The target is a UspA domain-containing protein from Pseudomonadota.

Target sequence: MFNRIMTPVDLAHVDKLERALDCAADLAKHYGLPITYVGVTSSAPGALGHNPKEFSQKLQSFVDGEIDKRGIEATAHTAMANDPATEIDNALIHAIDDTGADLVVMASHLPGAVEYIWPSNGGKIAQHAKCSVMLVRP

Starting binder, a nanobody, numbered sequentially along the chain: EVQLVESGGGLVQPGGSLRLSCTASGMIFNILSMGWYRQAPGNQRELAATITSRGIPLYADSVKGRFTISRDKNTVYLQMNSLKPEDTAVYYCHLRLRVSSRKSEQYWGQGTQVTVSS

Folding the sequences together gives this model.
């Protein structure tokens, strides 16, 4: 039986995650599990306002909203990557270890989206060998 | 009617320990979680620790390794070790009950003050 759910979120495209968020919340309530929502942001200095503190505050606000909306227990976890476009899979894999998750519930890749916004290959995450992955298609 | 009775707060020096307890009474059914949120002056209420119906703990990063949550039936305990001035807050007991497959209700205690200062 699973103990902890991790759900990666893309704060810029939350409207496209609704079905995955529903699935994660339903499983969490059914099994009595907590959820950790994980967002990935840049650790590199950026002129365009990539502030990890600001990102974490936005992520926490999103998570507080999900707790109220869905009646679950959850926390926010900010994962850092120098270049999220190329490092998102590794950042998410490290987040599995950091959060202690044994189930990942995540949205699948959207048609026409940049392939590395979300891992297009849940198999790589599952090949971490310590975690089950549920890919939720739109 | 659901009631939450909290105890265990107080004044403690940095590095000290406190143990909070909270007992739920009344029409208690289908507990989803029990735990504590805390609120320092000027801040929003935030999760400190909660434990789910399956006995799985969830901690804020700021308290991991220092706080330990546990539950025995309708009573939840928070052991707070290595307390820091930043832990100073009102701690509110929190209970979430399942009322249907997708709906829950929350209940809050009156709050207990924890003060960490020299």
């Amino acid at each position: 039986m699973f103990n902890r759910i991790m759900t990666p979120v893309d704060l810029a495209h939350v409207d496209k995650l609704e079905r995955a968020l529903d699935c994660a919340a339903d499983l969490a309530k059914h099994y009595g599990l907590p959820i950790t929502y994980v967002g990935v942001t840049s650790s590199a200095p950026g002129a365009l306002g990539h502030n990890p503190k600001e990102f974490s505050q936005k992520l926490q606000s999103f998570v507080d909203g999900e707790i109220d909306k869905r009646g679950i227990e959850a926390t926010a976890h900010t994962a850092m990557a120098n270049d999220p476009a190329t490092e998102i899979d590794n950042a998410l894999i490290h987040a599995i270890d950091d959060t202690g998750a044994d189930l990942v519930v995540m949205a699948s890749h959207l048609p026409g989206a940049v392939e590395y916004i979300w891992p297009s290959n849940g198999g790589k995450i599952a090949q971490h060998a310590k975690c089950s992955v549920m890919l939720v298609r739109p | 009617e659901v009631q939450l009775v909290e105890s265990g707060g107080g004044l403690v020096q940095p590095g000290g320990s406190l143990r909070l307890s909270c007992t739920a009474s009344g029409m208690i059914f289908n507990i989803l979680s029990m735990g504590w949120y805390r609120q320092a002056p000027g801040n929003q209420r935030e999760l400190a620790a909660t434990i789910t119906s399956r006995g799985i703990p969830l901690y804020a990063d700021s308290v991991k390794g220092r706080f330990t949550i546990s539950r025995d039936k309708n009573t939840v305990y928070l052991q707070m070790n290595s307390l820091k001035p930043e832990d100073t807050a009102v701690y509110y007991c929190h209970l979430r009950l399942r009322v249907s497959s997708r709906k829950s209700e929350q209940y809050w205690g009156q709050g207990t003050q924890v003060t960490v200062s020299s």

Every structure described here was modelled, and whether a mutation strengthened, weakened or preserved binding was likewise judged by computation, not measured at the bench.

The first mutant carried Leu58Pro, in CDR2 of the binder. Predicted affinity fell sharply, and the starting design remained the running best. Leu58 had packed against the target's Pro34, Glu73, Ala74 and Thr75, a mostly nonpolar patch with one acid at its edge. The model gave no trustworthy placement for Pro58, so the loss could not be followed contact by contact. Proline's smaller, rigid side chain probably filled this patch less well than leucine's.

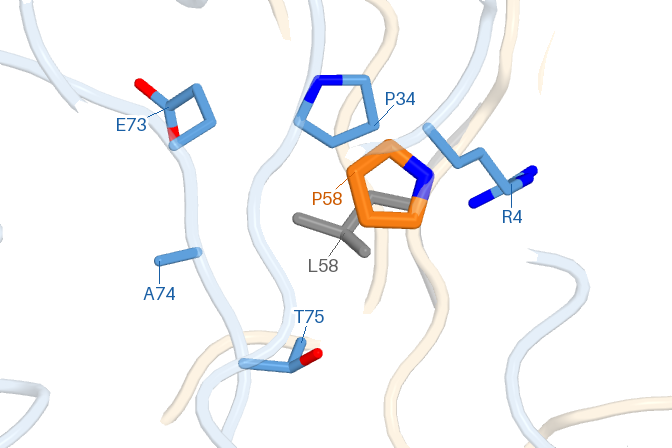
Close-up of Leu58Pro laid onto the earlier design's pose, with the old side chain in gray, the new one in orange and target residues Arg4, Pro34, Glu73, Ala74 and Thr75 in blue. In every panel, a dashed line is a polar contact in that particular model; a bond that most other predictions lack is treated as absent in the text.

Next came Arg96Gly, in CDR3. This mutant ranked far lower than the running best, which stayed unchanged. Arg96 had formed a salt bridge with the target's Glu73 and packed against Gly71, both in a loop. Glycine has no side chain to do either job, and its position was not confidently modelled. Losing the positive charge opposite Glu73 is the likeliest reason for the drop.

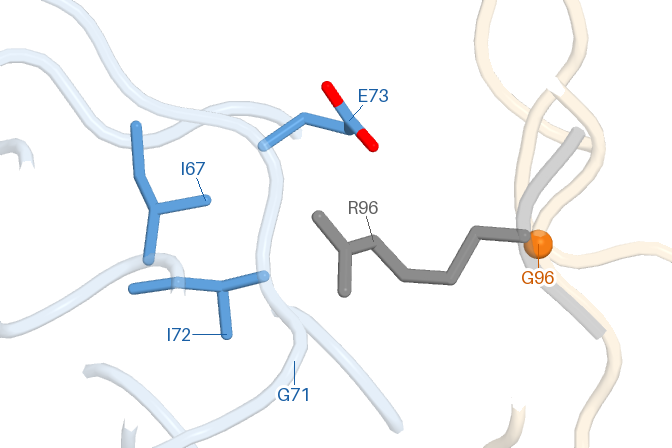
Close-up of Arg96Gly with target residues Ile67, Gly71, Ile72 and Glu73.

The third mutant tested Lys103Leu, also in CDR3. Computed binding went up, and the mutation was carried forward. Lys103 had made only slight contact with the target's Lys29, on a helix, and Leu103 made no lasting contact at all. The gain therefore did not come from a new interaction. It may reflect the removal of one positive charge from the neighborhood of another.

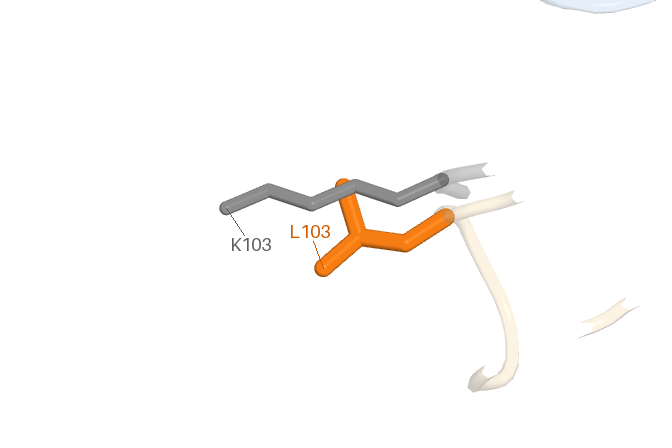
Close-up of Lys103Leu, with no target residue close enough to be drawn.

Ser53Arg, in CDR2, was then placed on the new running best. Predicted affinity fell, and the mutation was dropped. Ser53 had only grazed the target's Gly32. Arg53 reached further: its side chain hydrogen-bonded to the backbone of His30 and packed against Tyr31 and Gly32. On paper that is a richer set of contacts, so the contacts do not explain the lower ranking.

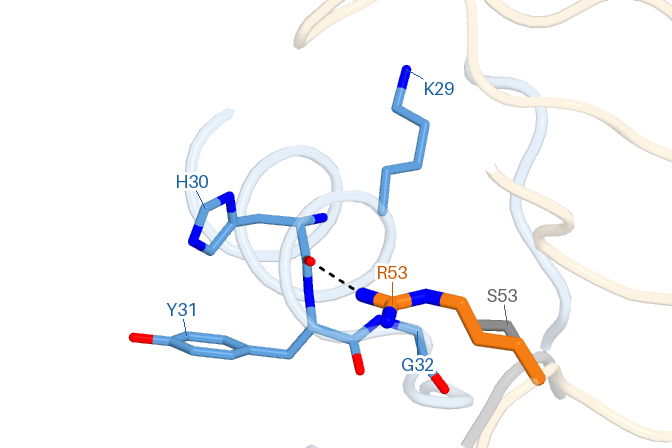
Close-up of Ser53Arg with target residues Lys29, His30, Tyr31 and Gly32.

Ser104Thr, in CDR3, followed. The mutant ranked higher and became the running best. Ser104 had lain at the margin of the target's Gly71, whereas Thr104 packed against it. Threonine keeps serine's hydroxyl and adds a methyl group, and that small extra bulk plausibly supplied the new packing.

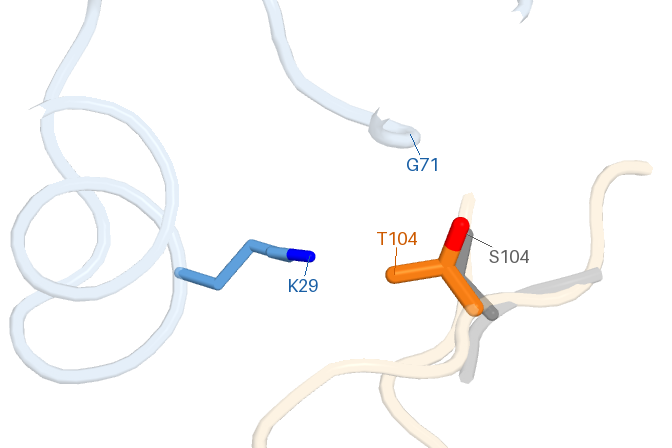
Close-up of Ser104Thr with target residues Lys29 and Gly71.

A double mutant, Ser33Gly + Ser53Arg, changed CDR1 and CDR2 together. Computed binding went down by a large margin, and neither mutation was kept. Ser33 had hydrogen-bonded to the target's Glu73 and packed against it, while Ser53 had little contact with Gly32. Neither replacement was placed with confidence. Glycine cannot offer the hydrogen bond that Ser33 made, but the pair alone could not show which mutation did the damage.

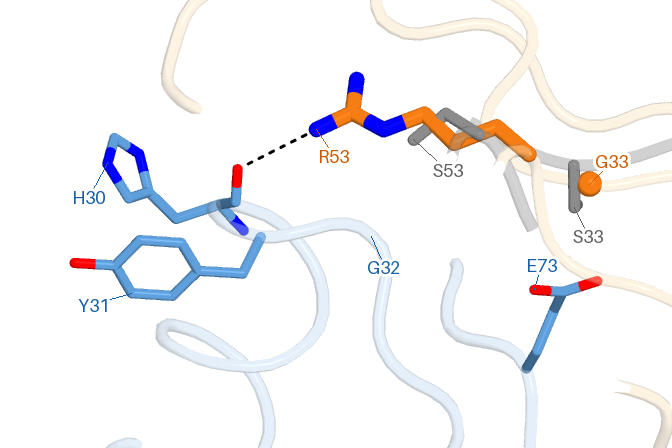
Close-up of Ser53Arg and Ser33Gly with target residues His30, Tyr31, Gly32 and Glu73.

Ser53Arg was next tried by itself on the same running best. It ranked far lower and was not adopted. Arg53 again hydrogen-bonded to the backbone of the target's His30, but the neighboring Arg54 of the binder lost its hydrogen bond to Asn3. The new bond apparently did not repay the disturbance nearby. This mutation was thus enough to cause a large fall on its own, which left the effect of Ser33Gly open.

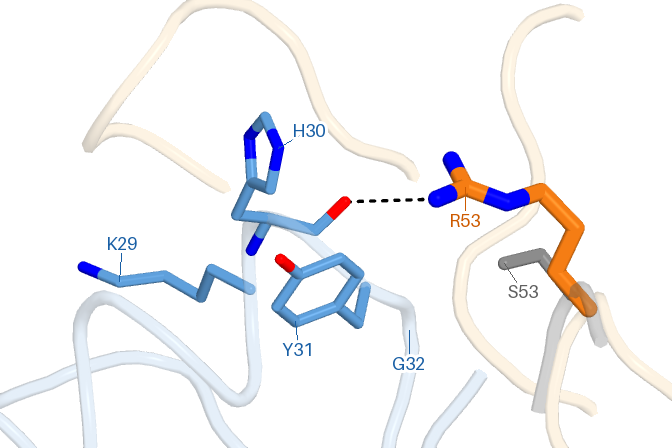
Close-up of Ser53Arg, tested alone on the updated design, with target residues Lys29, His30, Tyr31 and Gly32.

Pro57Glu, at another CDR2 position, came next. Predicted affinity dropped steeply, leaving the running best in place. Pro57 had contacted the target's Arg4, on a strand, through a backbone hydrogen bond, and Glu57 kept that bond. What disappeared was the packing of the binder's Thr52 against Leu33 and Pro34. An acid facing Arg4 might have looked attractive, but any benefit from opposite charges seems to have been outweighed by that lost packing.

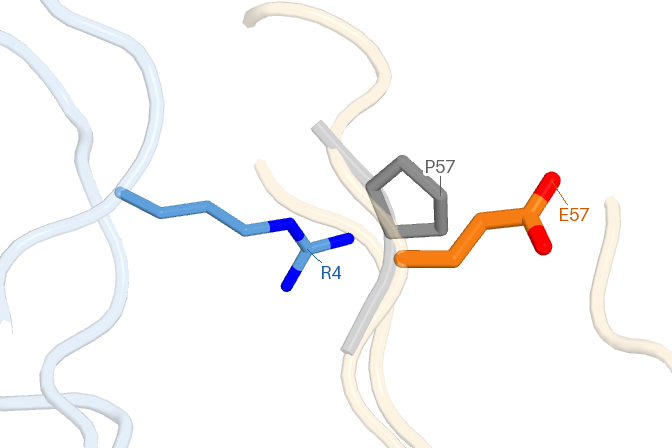
Close-up of Pro57Glu with target residue Arg4.

Leu32Glu moved attention to CDR1. The mutant ranked lower, so Leu32 stayed. Leu32 had packed against the target's Lys29, while Glu32 only brushed Lys29 and Gly71. Elsewhere in the binder, Arg98 gained a hydrogen bond to the backbone of Gly71 but came close to the like-charged Lys29, and Ser101 gained a backbone hydrogen bond to Lys29. Arg102 lost both its salt bridge with Asp26 and its backbone hydrogen bond to Lys29, and Thr52 lost its packing on Leu33. Glutamate has the right charge for Lys29, yet it formed no salt bridge, which may be why it did not make up for the lost packing.

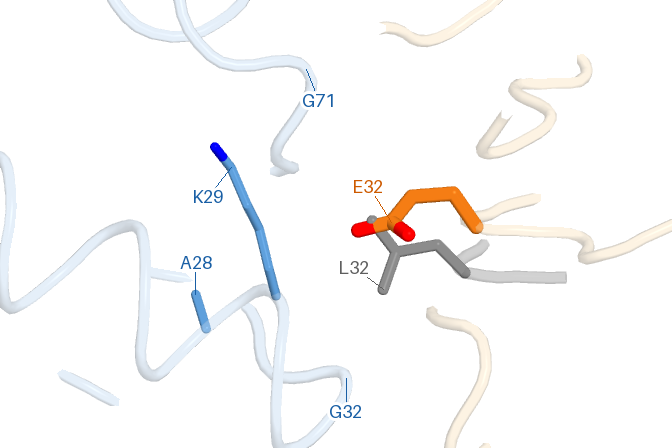
Close-up of Leu32Glu with target residues Ala28, Lys29, Gly32 and Gly71.

Ser53Arg + Pro57Glu then combined two CDR2 mutations. Computed binding went far down, and the running best held. Before the change, Ser53 had lightly touched the target's Gly32 and Pro57 had made its backbone hydrogen bond to Arg4. Neither new residue was confidently placed. Each mutation had already caused a large fall alone on this same design, and their opposite charges, introduced close together in the chain, did not rescue one another.

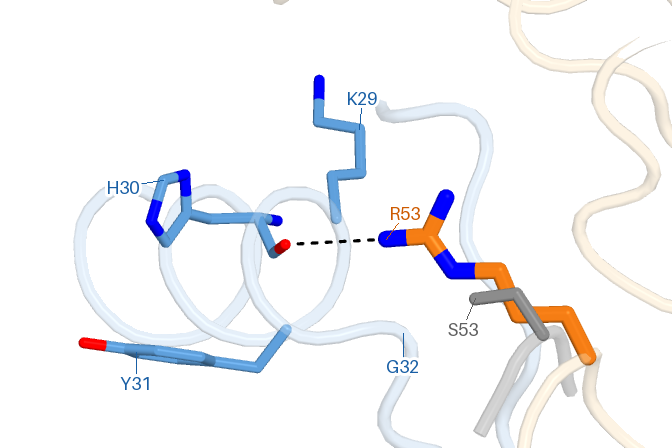
Close-up of Ser53Arg from this double mutant with target residues Lys29, His30, Tyr31 and Gly32.

Leu32Glu + Ser33Gly changed two neighboring CDR1 residues. This mutant ranked far higher, and both mutations were carried forward. Glu32 made glancing contact with the target's Lys29, Gly71 and Glu73, and Gly33 gave up serine's hydrogen bond to Glu73. In exchange, the binder's Thr50 gained a hydrogen bond to Glu73, Thr52 packed against Glu73, and Asp61 hydrogen-bonded to His77. Some contacts were lost: Thr52 with Gly32, Arg54 with Tyr31, and the salt bridge from Arg102 to Asp26. A smaller residue at 33 may have left room for the threonines to approach Glu73. Leu32Glu alone had lowered the ranking, so the gain depended on Ser33Gly or on the pair; Ser33Gly was never tested alone.

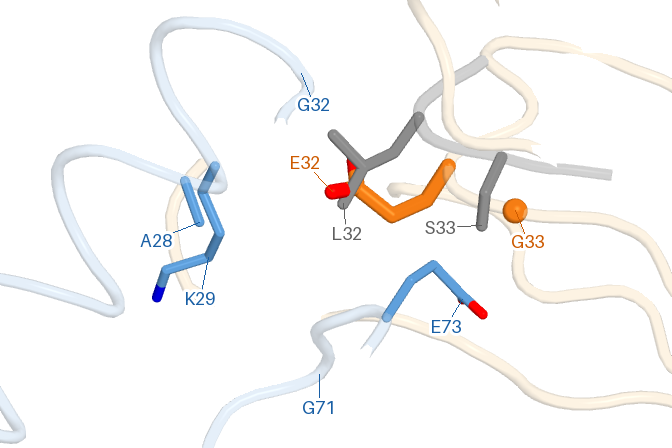
Close-up of Leu32Glu and Ser33Gly with target residues Ala28, Lys29, Gly32, Gly71 and Glu73.

The same two positions were revisited with Glu32Gly + Gly33Asn. Predicted affinity fell, and Glu32 and Gly33 were retained. Gly32 had no steady contact with the target. Asn33 hydrogen-bonded to Glu73 and packed against it, but the binder's Thr52 lost its own packing there. Removing the negative charge near Lys29 may also have cost something. The two mutations were not separated, so the fall belongs to the pair.

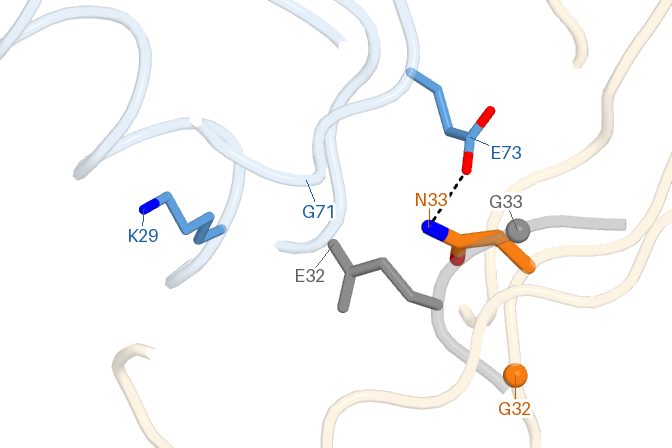
Close-up of Gly33Asn and Glu32Gly with target residues Lys29, Gly71 and Glu73.

Ile56Leu, in CDR2, was a conservative swap between two nonpolar residues of equal size. Even so, the mutant ranked far lower, and Ile56 stayed. Ile56 had packed against the target's Asn3 and Pro34. Leu56 had no reliable modelled position, so the contacts do not account for the fall. As the side chains differ only in where they branch, the site may be sensitive to shape.

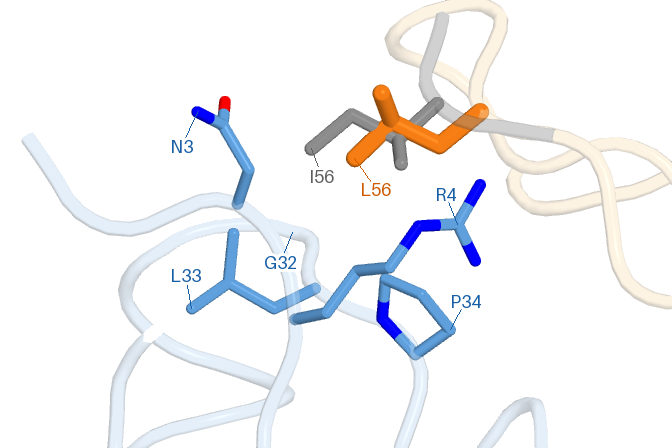
Close-up of Ile56Leu with target residues Asn3, Arg4, Gly32, Leu33 and Pro34.

Thr50Met + Arg54Met altered two polar CDR2 residues at once. Computed binding went down heavily, and the running best was unchanged. Thr50 had hydrogen-bonded to the target's Glu73 and packed against it. Arg54 had hydrogen-bonded to Asn3 and to the backbone of Phe2, and packed against Gly32. Neither methionine was modelled with confidence. Its nonpolar side chain is a poor substitute for such hydrogen bonding, though the separate cost of each mutation is unknown.

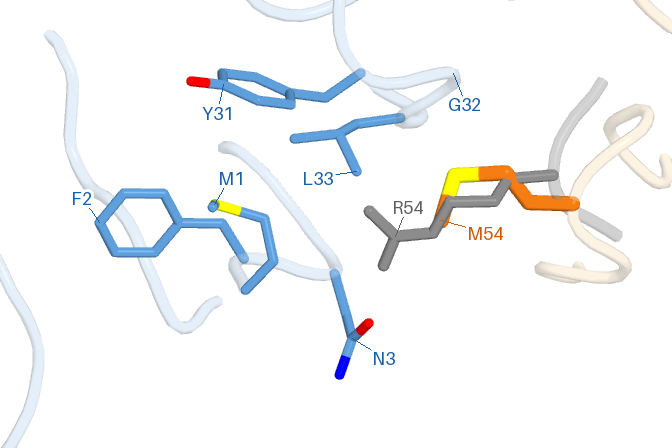
Close-up of Arg54Met laid onto the earlier design's pose, with target residues Met1, Phe2, Asn3, Tyr31, Gly32 and Leu33.

Ser53Arg + Val99Ile paired the familiar CDR2 mutation with one in CDR3. Predicted affinity was essentially level with the running best, and the pair was not adopted. Arg53 hydrogen-bonded to the backbone of the target's Lys29 and His30 and packed against Gly32, while residue 99 had no steady contact before or after. These added contacts brought no predicted gain. Whether Ser53Arg was better tolerated because of Val99Ile or because of the altered CDR1 could not be told.

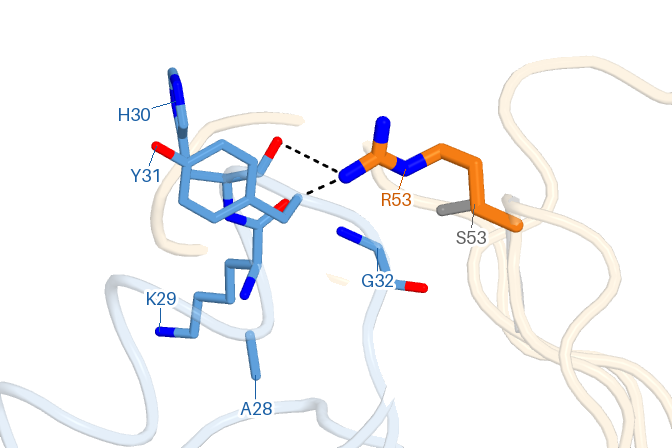
Close-up of Ser53Arg from this double mutant with target residues Ala28, Lys29, His30, Tyr31 and Gly32.

Glu32Asp + Arg96Phe shortened the acid in CDR1 and replaced a CDR3 arginine with an aromatic residue. The mutant ranked much lower, and both mutations were dropped. Asp32 lacked even the light contacts of Glu32. Phe96 packed against Ile67 on a target helix but gave up the salt bridge with Glu73 and the packing on Gly71. The binder's Arg98 also lost its contacts with Lys29 and Gly71. An uncharged ring cannot replace arginine's charge pairing, a likely part of the loss, although the share due to Glu32Asp is unknown.

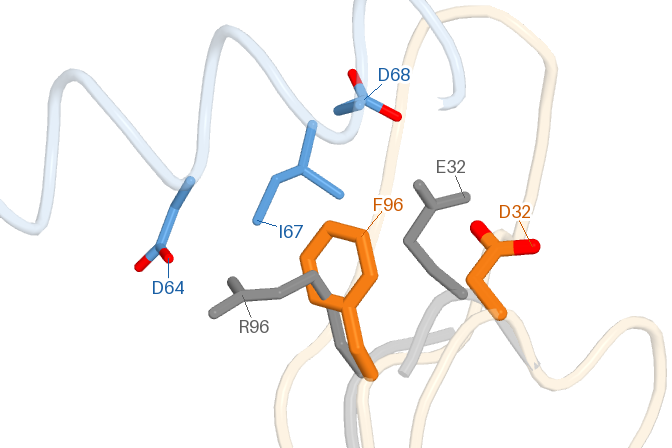
Close-up of Arg96Phe and Glu32Asp, with the old binder laid onto the new pose and target residues Asp64, Ile67 and Asp68.

Arg98Leu + Ser101Pro changed two CDR3 residues. Predicted affinity fell by a large margin, and the running best stood. Arg98 had packed against the target's Lys29 despite their like charges, and its side chain had hydrogen-bonded to the backbone of Gly71. Ser101 had touched Lys29 only lightly. Neither replacement was confidently placed. Leucine cannot form arginine's hydrogen bond, which may have contributed, but the two mutations were not tested apart.

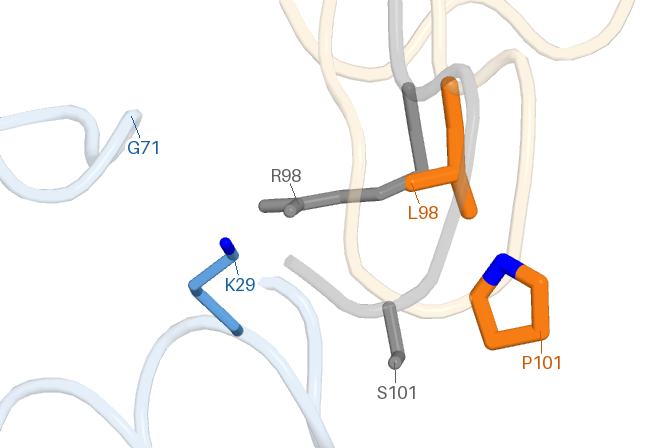
Close-up of Arg98Leu and Ser101Pro with target residues Lys29 and Gly71.

The best design overall was the Leu32Glu + Ser33Gly mutant, which also carried Lys103Leu and Ser104Thr. It was predicted to bind far better than the starting nanobody.

Final binder sequence: EVQLVESGGGLVQPGGSLRLSCTASGMIFNIEGMGWYRQAPGNQRELAATITSRGIPLYADSVKGRFTISRDKNTVYLQMNSLKPEDTAVYYCHLRLRVSSRLTEQYWGQGTQVTVSS

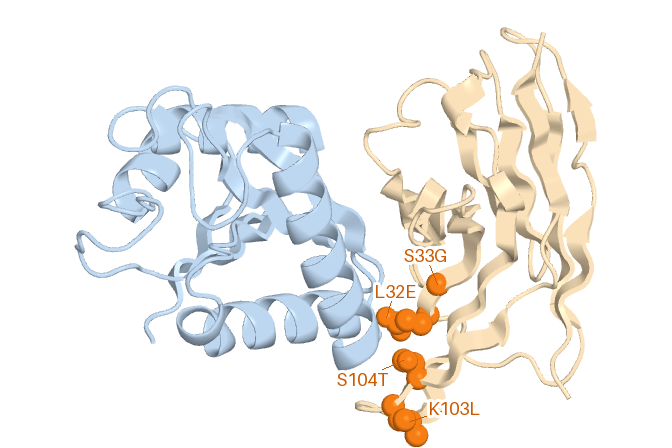
The whole final complex, with the target in pale blue, the binder in pale orange and the side chains that differ from the start shown as orange spheres.

For this target, the predictions favor a binder that surrounds Glu73 with matched polar groups. Arg96 should keep its positive charge there, since both glycine and, in a double mutant, phenylalanine ranked far lower. Thr50 adds a hydrogen bond and Thr52 adds packing. Beside them, position 58 favors leucine over proline against Pro34, Ala74 and Thr75, and position 56 favors isoleucine over even leucine against Asn3 and Pro34. Arg54 suits the polar edge at Phe2 and Asn3, and Arg98 suits the Gly71 backbone, though both were tested only alongside other mutations. Pro57 is best left alone, even though its contact with Arg4 comes from the backbone.

At the CDR1 edge, glutamate at 32 with glycine at 33 was favored as a pair, not as two proven single gains. In CDR3, leucine at 103 and threonine at 104 each helped alone, the first without any new contact. The main things to avoid are losing the charge at 96, disturbing the nonpolar CDR2 contacts, and judging a mutation by its added contacts. Arginine at 53 made new hydrogen bonds in several mutants, yet never raised predicted affinity.